# A nanobody against a Salimicrobium tetraphosphatase, change by change

A helical tryptophan, lying just ahead of a glycine–proline loop, was the most distinctive residue at this site on the bis(5'-nucleosyl)-tetraphosphatase (symmetrical) from Salimicrobium. The binder was a 119-residue nanobody (VHH). All the structures and binding effects described here were computed, and none was observed experimentally.

Target sequence: MNTNREVLKEFVRPHLTEERFRHTIRVTDTAHQLSGRFGGDSDKIEEAGMLHDYAKFRPKEEMARWISGSVELPKDLLDYSPVLWHGPVAVKMLEKEWGPLQPEVRTAIASHTTGKAHMSLYDKIIFLADYIEPARAFPGVEEVREIAEESLDRACLAALTNTIGFLMKKKQTVYPDTFHAYNELQRKQEEHYG

Starting binder: QVQLVESGGGLVQAGGSLRLSCGASGTIERIYLMGWYRQASGKQRELVASIIGLSALKYADSVKGRFTISRDNAKNTVYLQMNSLKPEDTAVYYCKATLETNKEIDDYWGQGTQVTVSS

Predicted starting complex, target first:
């Protein structure tokens, strides 16, 4: 039994619905599977996965105050869908309510919905785990799961491509970091394959 | 080495109060959880109260409103104020801490302190 898991469960459970709590477990377990394949420190994976949705159900007005009041958070988040706020806001809340976060854990939580330019191994693993965890059933997810068996970068690129395509078809805005993540991984793939 | 030392147990009449203390000694890099469990004779050990992270409090339903957990971070010490005690609160009370030491996170338990509530 993982001692860190039990403490993290007790910490996050009051803030999540039962369904979101089960999703959190699935994401964390998926992230460990990816880490076993692609590397990384299992304690960092555990913490980032278990905490990633910490702010998911906080009132939108509260999250907006956190964004407005935090020097480190980009204010342009307020111009985009509130569904993008909980990652960056969770980091600030966690530093106050949970304790200090290692840099790799902090960025993985902050960017888990949008991605970003220059994603670390941990950023990629948590982003992808959130996209492919076993209960996800949206179109295209099985192809991404297959790619994830072989390549972390290609799987992240596929997930970003699907996300951007979906948002554009629905005529919704795309946060700039999502394009930065896509462009960086796309350039890397072009250099590698040529 | 980390050691947890409980104190403050004893015999008290129903309706009375006790205050338990648990100090954690040794080189501690971070405290993730400190709290209290209890075990009545013939029963399983159960959570009484805990402090998780910096400020999250959890209480067993049976003690809510009667027991208060608090922590002195400067002393790595957790307290349990037990008011309005009932005979069913009679148990051995164990301190638990989840701590990071030497870059590892692990659980530590005290040896326990007896609380007996007479009717």
């Amino acid at each position: 039994m993982n001692t860190n898991r039990e403490v993290l469960k007790e910490f996050v459970r009051p803030h999540l619905t039962e369904e979101r709590f089960r999703h959190t477990i699935r994401v964390t377990d998926t992230a460990h599977q990816l880490s076993g394949r692609f590397g990384g420190d299992s304690d960092k994976i555990e913490e980032a996965g278990m905490l990633h949705d910490y702010a998911k159900f906080r009132p939108k007005e509260e999250m907006a105050r956190w964004i407005s009041g935090s020097v480190e958070l980009p204010k342009d988040l307020l111009d985009y869908s509130p569904v993008l706020w909980h990652g960056p806001v969770a980091v600030k809340m966690l530093e106050k309510e949970w304790g200090p976060l290692q840099p790799e854990v902090r960025t993985a939580i902050a960017s888990h919905t949008t991605g970003k330019a220059h994603m670390s191994l941990y950023d990629k693993i948590i982003f992808l785990a959130d996209y492919i965890e076993p209960a996800r059933a949206f179109p295209g997810v099985e192809e991404v799961r297959e790619i994830a068996e072989e390549s972390l970068d290609r799987a992240c690129l596929a997930a970003l491509t699907n996300t951007i395509g979906f948002l554009m078809k629905k005529k919704q805005t795309v946060y700039p970091d999502t394009f930065h993540a896509y462009n960086e991984l796309q350039r890397k793939q072009e250099e590698h394959y040529g | 080495q980390v050691q947890l030392v409980e104190s403050g147990g004893g015999l008290v009449q129903a309706g009375g109060s006790l205050r338990l203390s648990c100090g954690a000694s040794g080189t501690i890099e971070r405290i993730y959880l400190m709290g209290w469990y209890r075990q009545a004779s013939g029963k399983q050990r159960e959570l009484v109260a805990s402090i998780i992270g910096l400020s999250a409090l959890k209480y067993a339903d049976s003690v809510k409103g009667r027991f208060t957990i608090s922590r002195d971070n400067a002393k790595n010490t957790v307290y349990l104020q037990m008011n309005s005690l009932k005979p069913e609160d009679t148990a051995v009370y164990y301190c638990k801490a989840t701590l990071e030491t030497n870059k590892e996170i692990d659980d530590y338990w005290g040896q326990g302190t007896q609380v007996t509530v007479s009717s």

Numbering runs sequentially along each chain and follows no antibody scheme. On the target, that tryptophan, W98, formed a hydrophobic patch with V7 and F11, bordered by acidic residues such as E10 and E97.

In the starting model, the binder's CDR1 laid R30 against target G99 and P100, Y32 against W98 and L33 against V7. In CDR2, I52 and A56 covered target F11, K58 made a salt bridge with E10, and L54 lay along E97, W98 and G99. From CDR3, T98 met target V7 and D107 met T3. At each step, a script changed the incumbent, the best design so far, and the variant was compared with it.

## Step 1: Y32N and S55V

Per the model, Y32N with S55V probably lowered affinity a great deal. Binder Y32 had rested its ring against target W98, while S55 in CDR2 only grazed target E97. The variant could not be placed reliably, so there were no new contacts to read. Losing an aromatic partner for the tryptophan was a plausible cost, but so was putting a greasy valine beside a carboxylate.

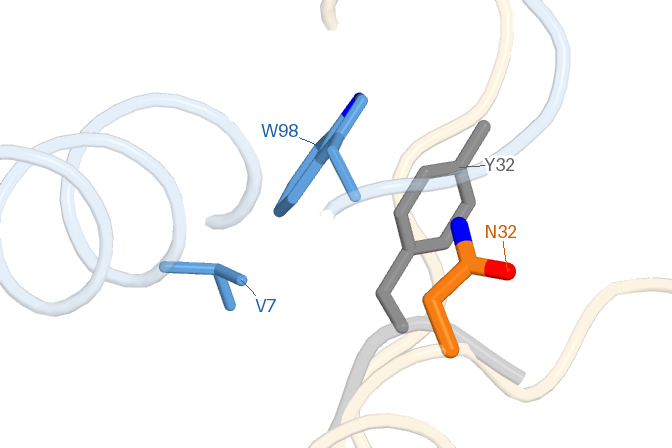
Y32N near target V7 and W98, with the variant laid onto the earlier pose, the old side chain in gray, the new one in orange and target residues in blue. Here and below, any dashes link polar atoms that lie close in one sampled model; the text counts only contacts that most of the models share.

## Step 2: R30T and Y32N

Predicted affinity for the R30T, Y32N variant fell steeply. Binder R30 had lain across target G99 and P100 and hydrogen-bonded to the P100 backbone, a reach that threonine would struggle to match. With the Y32 ring also gone, CDR1 was altered at both positions facing this stretch of the target. No dependable pose emerged, and neither change could be singled out.

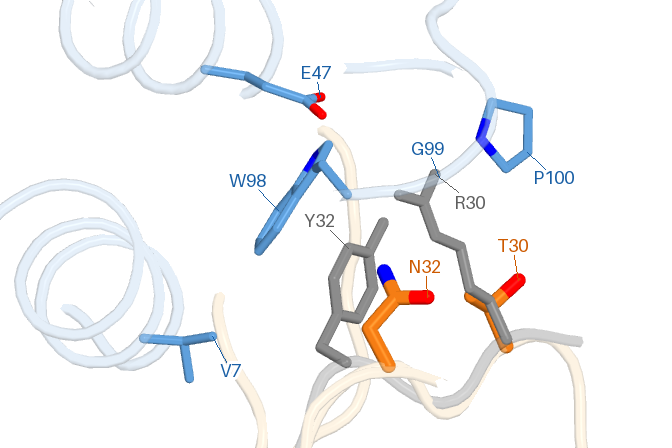
R30T and Y32N, laid onto the earlier pose, with target V7, E47, W98, G99 and P100.

## Step 3: S55V and T98V

The computation for S55V with T98V gave much weaker binding. Binder T98 had sat against target V7, and valine, with nearly the same shape and no hydroxyl, would seem to suit that neighbor. At binder position 55, valine brought a branched, nonpolar group near target E97. The model found no convincing arrangement, and this step alone could not divide the blame.

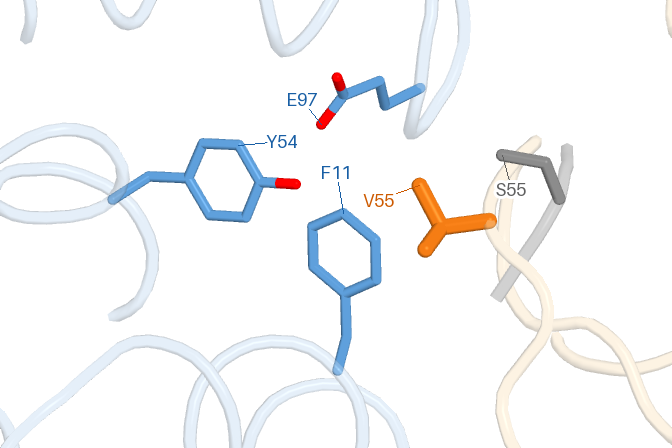
S55V with target F11, Y54 and E97.

## Step 4: D107P

Carrying D107P, the nanobody was probably a far weaker binder than the incumbent. D107 in CDR3 had contacted target T3, and the variant's position on the target was left unresolved. Proline removes both the carboxylate and the backbone NH, and it restricts the chain's geometry. Any of these could have disturbed the way CDR3 met the target's N-terminal segment.

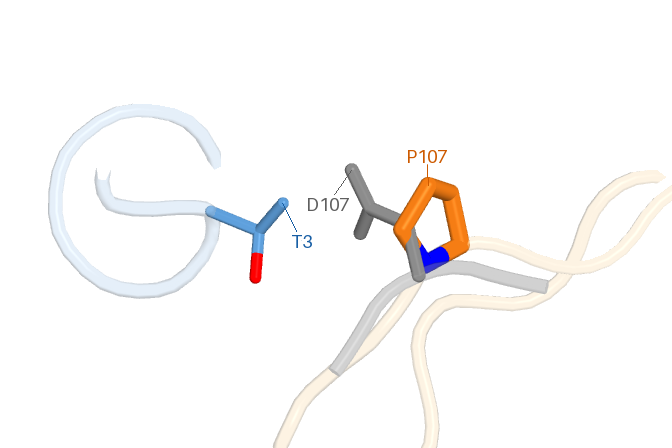
D107P beside target T3.

## Step 5: R30I and L54H

Relative to the incumbent, R30I with L54H was predicted to weaken the association severely. Binder L54 had made a backbone-to-backbone hydrogen bond with target E97 while nestling against E97, W98 and G99. Histidine is flatter and more polar, and may have fitted that surface poorly. Isoleucine, meanwhile, could not supply the side-chain hydrogen bond that R30 had offered target P100. Without a trustworthy pose, both explanations stayed open.

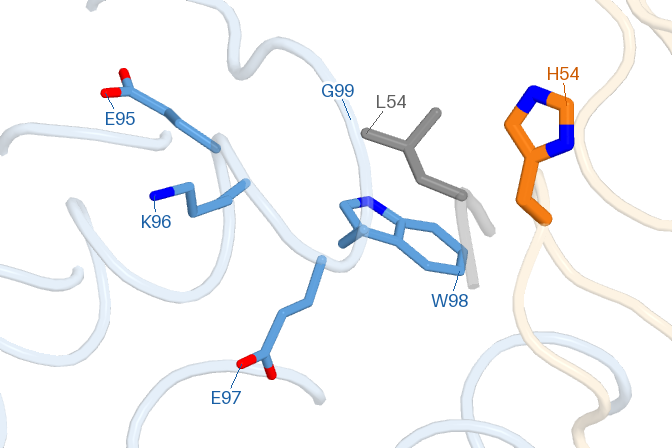
L54H, laid onto the earlier pose, with target E95, K96, E97, W98 and G99.

## Step 6: Y32N

As a variant of the incumbent, Y32N alone was expected to be a much weaker binder, and it had no well-defined pose. This isolated a change shared by steps 1 and 2. In the starting background, the tyrosine's contact with target W98 apparently could not be given up for a small amide. Since Y32N was enough to account for those earlier losses, they said little about S55V or R30T.

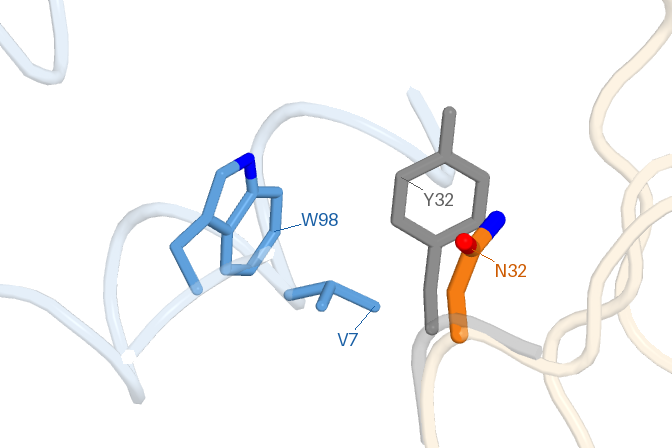
Y32N, laid onto the earlier pose, with target V7 and W98.

## Step 7: Y32N and L54V

Per the model, Y32N with L54V probably cut affinity sharply. Both binder residues had touched target W98, and both replacements were smaller, so the tryptophan may have been left poorly covered. No credible placement was found. Because Y32N had already done as much alone, the effect of valine at position 54 remained unknown.

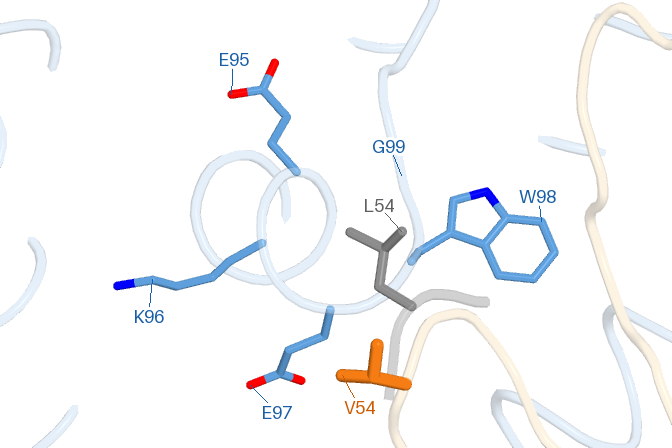
L54V, laid onto the earlier pose, with target E95, K96, E97, W98 and G99.

## Step 8: Y32Q and D106E

Predicted affinity for the Y32Q, D106E variant dropped a long way. Glutamine was a longer amide than asparagine, but it still lacked the ring that had met target W98. Binder D106 in CDR3 had only brushed target T3, and glutamate kept its charge. The lost ring seemed the likelier cause, though the changes were not separated and the pose was too uncertain to check.

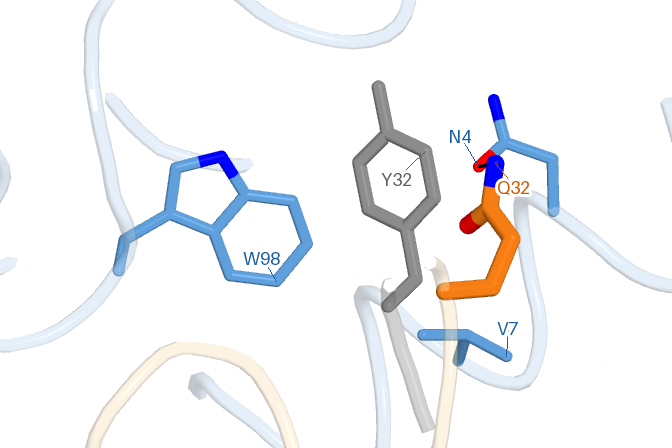
Y32Q with target N4, V7 and W98.

## Step 9: T98V

The computation for T98V alone gave essentially unaltered binding. The binder's valine lay against target V7 just as the threonine had, suggesting that shape mattered more here than the hydroxyl. Elsewhere, binder R30 lost its packing against target P100. In hindsight, the loss in step 3 pointed to S55V or to that particular pairing. The starting design remained the incumbent.

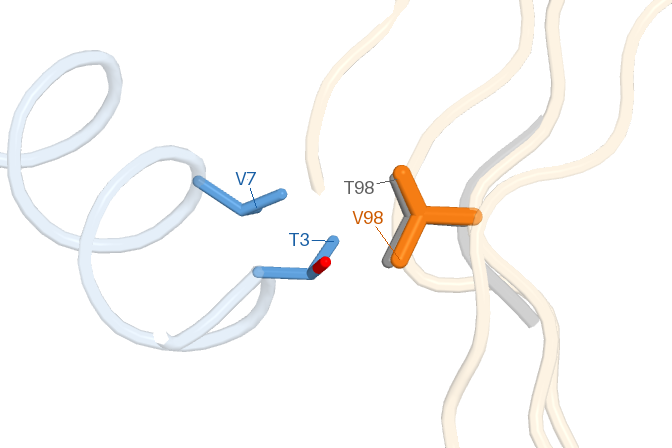
T98V with target T3 and V7.

## Step 10: L54H and D106Y

Carrying L54H and D106Y, the nanobody was probably a much weaker binder than the incumbent. Histidine again displaced the leucine that had lined target E97, W98 and G99, while a bulky ring replaced an aspartate at the fringe of target T3. The model could not settle on a complex. Both variants containing L54H had now fared badly, which cast suspicion on it without isolating it.

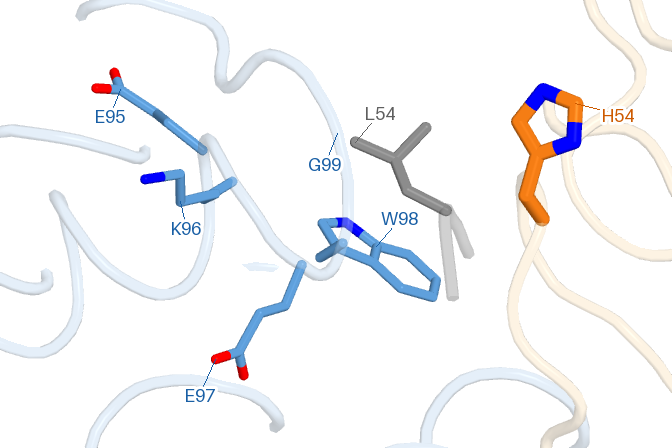
L54H, laid onto the earlier pose, with target E95, K96, E97, W98 and G99.

## Step 11: E100R

Relative to the incumbent, E100R was predicted to strengthen the association. Neither glutamate nor arginine at this CDR3 position made a persistent contact with the target. The gain appeared in CDR2, where binder S55 formed a backbone-to-backbone hydrogen bond with target E97. Reversing the charge may have suited this acidic face of the target, but the contacts did not establish a mechanism. E100R was carried forward.

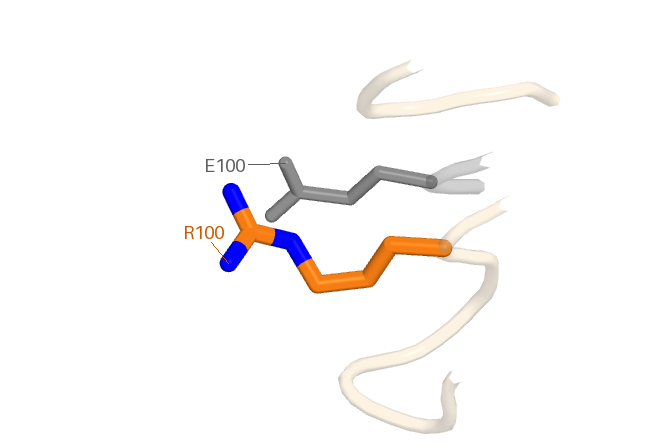
E100R, with no target residue close enough to be drawn.

## Step 12: Y32N and T98V

As a variant of the incumbent, the Y32N, T98V design was expected to be a far stronger binder. Binder N32 kept the contact with target W98 and added a hydrogen bond to target N4. Binder V98 lay against target N4 and V7, where the threonine had been touching T3 and V7. Binder R30 gained a salt bridge with target E47, and I52 came against V7 and W98, although the S55 backbone bond to E97 was lost.

On the starting design, Y32N alone had been very damaging and T98V alone neutral. The smaller side chain at 32 may have allowed a closer fit, but apparently only with V98, R100 or both present. Both changes joined E100R in the incumbent.

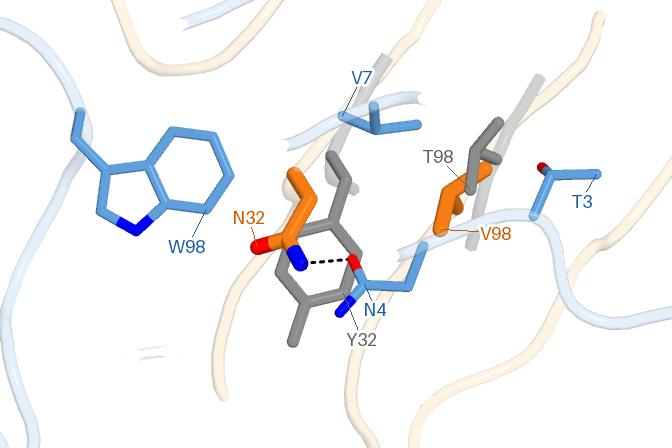
Y32N and T98V with target T3, N4, V7 and W98.

## Step 13: G53W and I105R

Per the model, G53W with I105R probably lowered affinity drastically. Binder G53 in CDR2 had skimmed target E97 and W98, where there may have been no room for an indole. Binder I105 in CDR3 had hydrogen-bonded through its backbone to target N2 and rested against N4 and D43. Arginine might in principle pair with D43, but it gave up isoleucine's compact hydrophobic shape. The variant had no reliable pose, and either change could have been responsible.

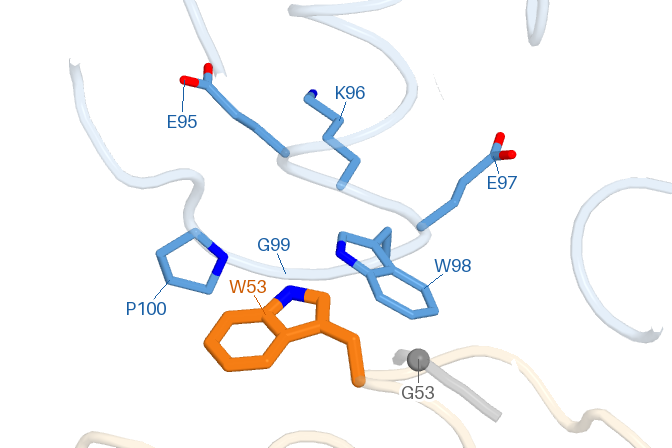
G53W with target E95, K96, E97, W98, G99 and P100.

## Step 14: T101S and D106N

Predicted affinity for the T101S, D106N variant went up. Binder position 101 had no lasting target contact as either threonine or serine. D106 had been in glancing contact with target M1 and N2, and N106 only grazed N2, so the contacts did not explain the gain. Like E100R, D106N removed a negative charge from CDR3, which may have helped near an acidic surface, but its share could not be separated from that of T101S. Both were kept.

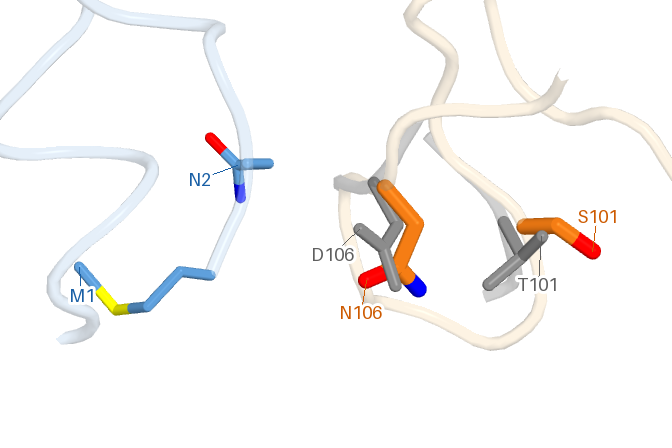
D106N and T101S with target M1 and N2.

## Step 15: I52L and G53Y

The computation for I52L with G53Y gave far weaker binding. Binder I52 had spanned target V7, F11 and W98, whereas leucine kept F11 and W98 but lost V7. Tyrosine at 53 reached target G99 and P100, but the neighboring binder L54 lost its backbone hydrogen bond to target E97. The ring may have pushed CDR2 out of register, though the altered branching at 52 could also have contributed.

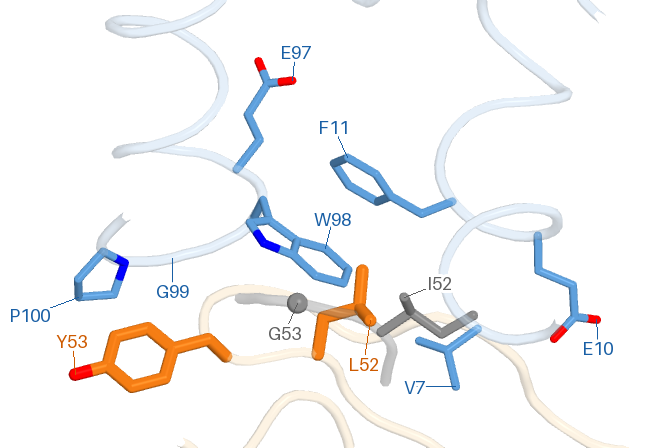
I52L and G53Y with target V7, E10, F11, E97, W98, G99 and P100.

## Step 16: N32T

Carrying N32T, the nanobody was probably a much weaker binder than the incumbent. Threonine still touched target W98, but the hydrogen bond to target N4 disappeared. Binder I52 also lost target V7, binder K96 lost its hydrogen bond to T3, and V98 slipped from N4 toward T3. A new salt bridge between binder R100 and target D43 did not compensate. In this background, the asparagine's amide appeared to hold the surrounding contacts in place.

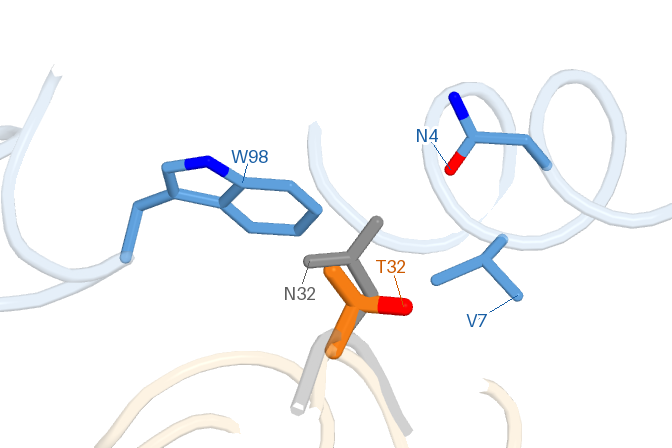
N32T with target N4, V7 and W98.

## Step 17: K96Q and K103Y

Relative to the incumbent, K96Q with K103Y was predicted to weaken the association greatly. In CDR3, binder K96 had hydrogen-bonded to target T3, and K103 had lightly touched target D43. The variant adopted a different pose, with Q96 merely brushing target A135 and A137. Binder Y103 lay among target L84, T113, T114, T163, L167 and T178, hydrogen-bonding to T178 and the Y175 backbone. Those contacts evidently did not make up for leaving the original arrangement. Losing the T3 bond, removing positive charge or adding a sticky ring could each have prompted the move.

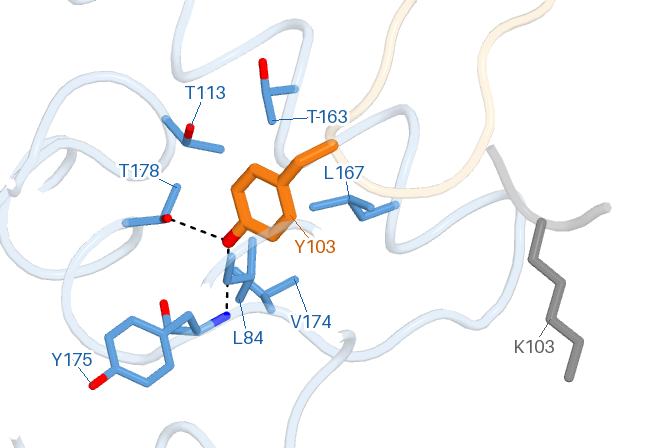
K103Y, with the old binder laid onto the new pose, among target L84, T113, T163, L167, V174, Y175 and T178.

## The resulting design

The best design overall came from step 14 and carried Y32N, T98V, E100R, T101S and D106N. It was predicted to bind far more strongly than the start, with a confidently modelled interface.

Final binder: QVQLVESGGGLVQAGGSLRLSCGASGTIERINLMGWYRQASGKQRELVASIIGLSALKYADSVKGRFTISRDNAKNTVYLQMNSLKPEDTAVYYCKAVLRSNKEINDYWGQGTQVTVSS

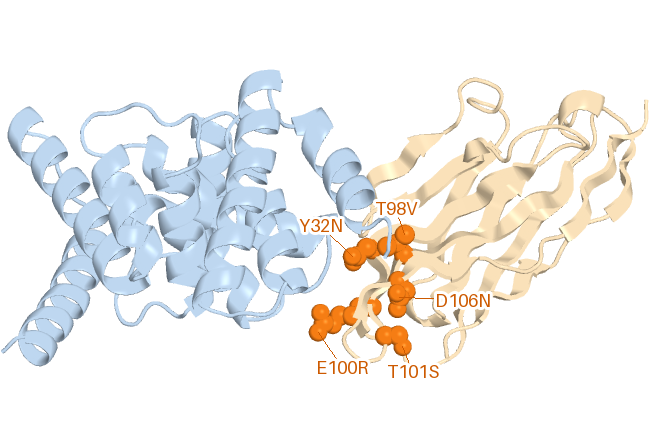
The whole final complex, with the target in pale blue, the binder in pale orange and the side chains that differ from the start as orange spheres.

## What this target wants from a binder

The predictions favored compact hydrophobic side chains over target V7, F11 and W98, supplied by binder L33, I52, L54, A56 and V98. They favored asparagine at binder position 32, touching W98 and bonding to target N4, but only once V98 and R100 were present.

Polar contacts surrounded that core in the final model. Binder R30 and K58 paired with target E47 and E10, and L54 bonded backbone to backbone with E97. Binder K96 and D107 hydrogen-bonded to target T3, while I105 held N2 through its backbone. Most of these residues were never changed alone, so their importance was inferred from the structure. A less acidic CDR3, at positions 100 and 106, also accompanied the predicted gains.

The clearest things to avoid were proline at binder position 107, threonine at 32, and asparagine at 32 in the otherwise unchanged starting design. On the weaker evidence of paired changes, the predictions also disfavored large rings at 53, histidine at 54, valine at 55, shortening R30, and replacing I105 or the CDR3 lysines.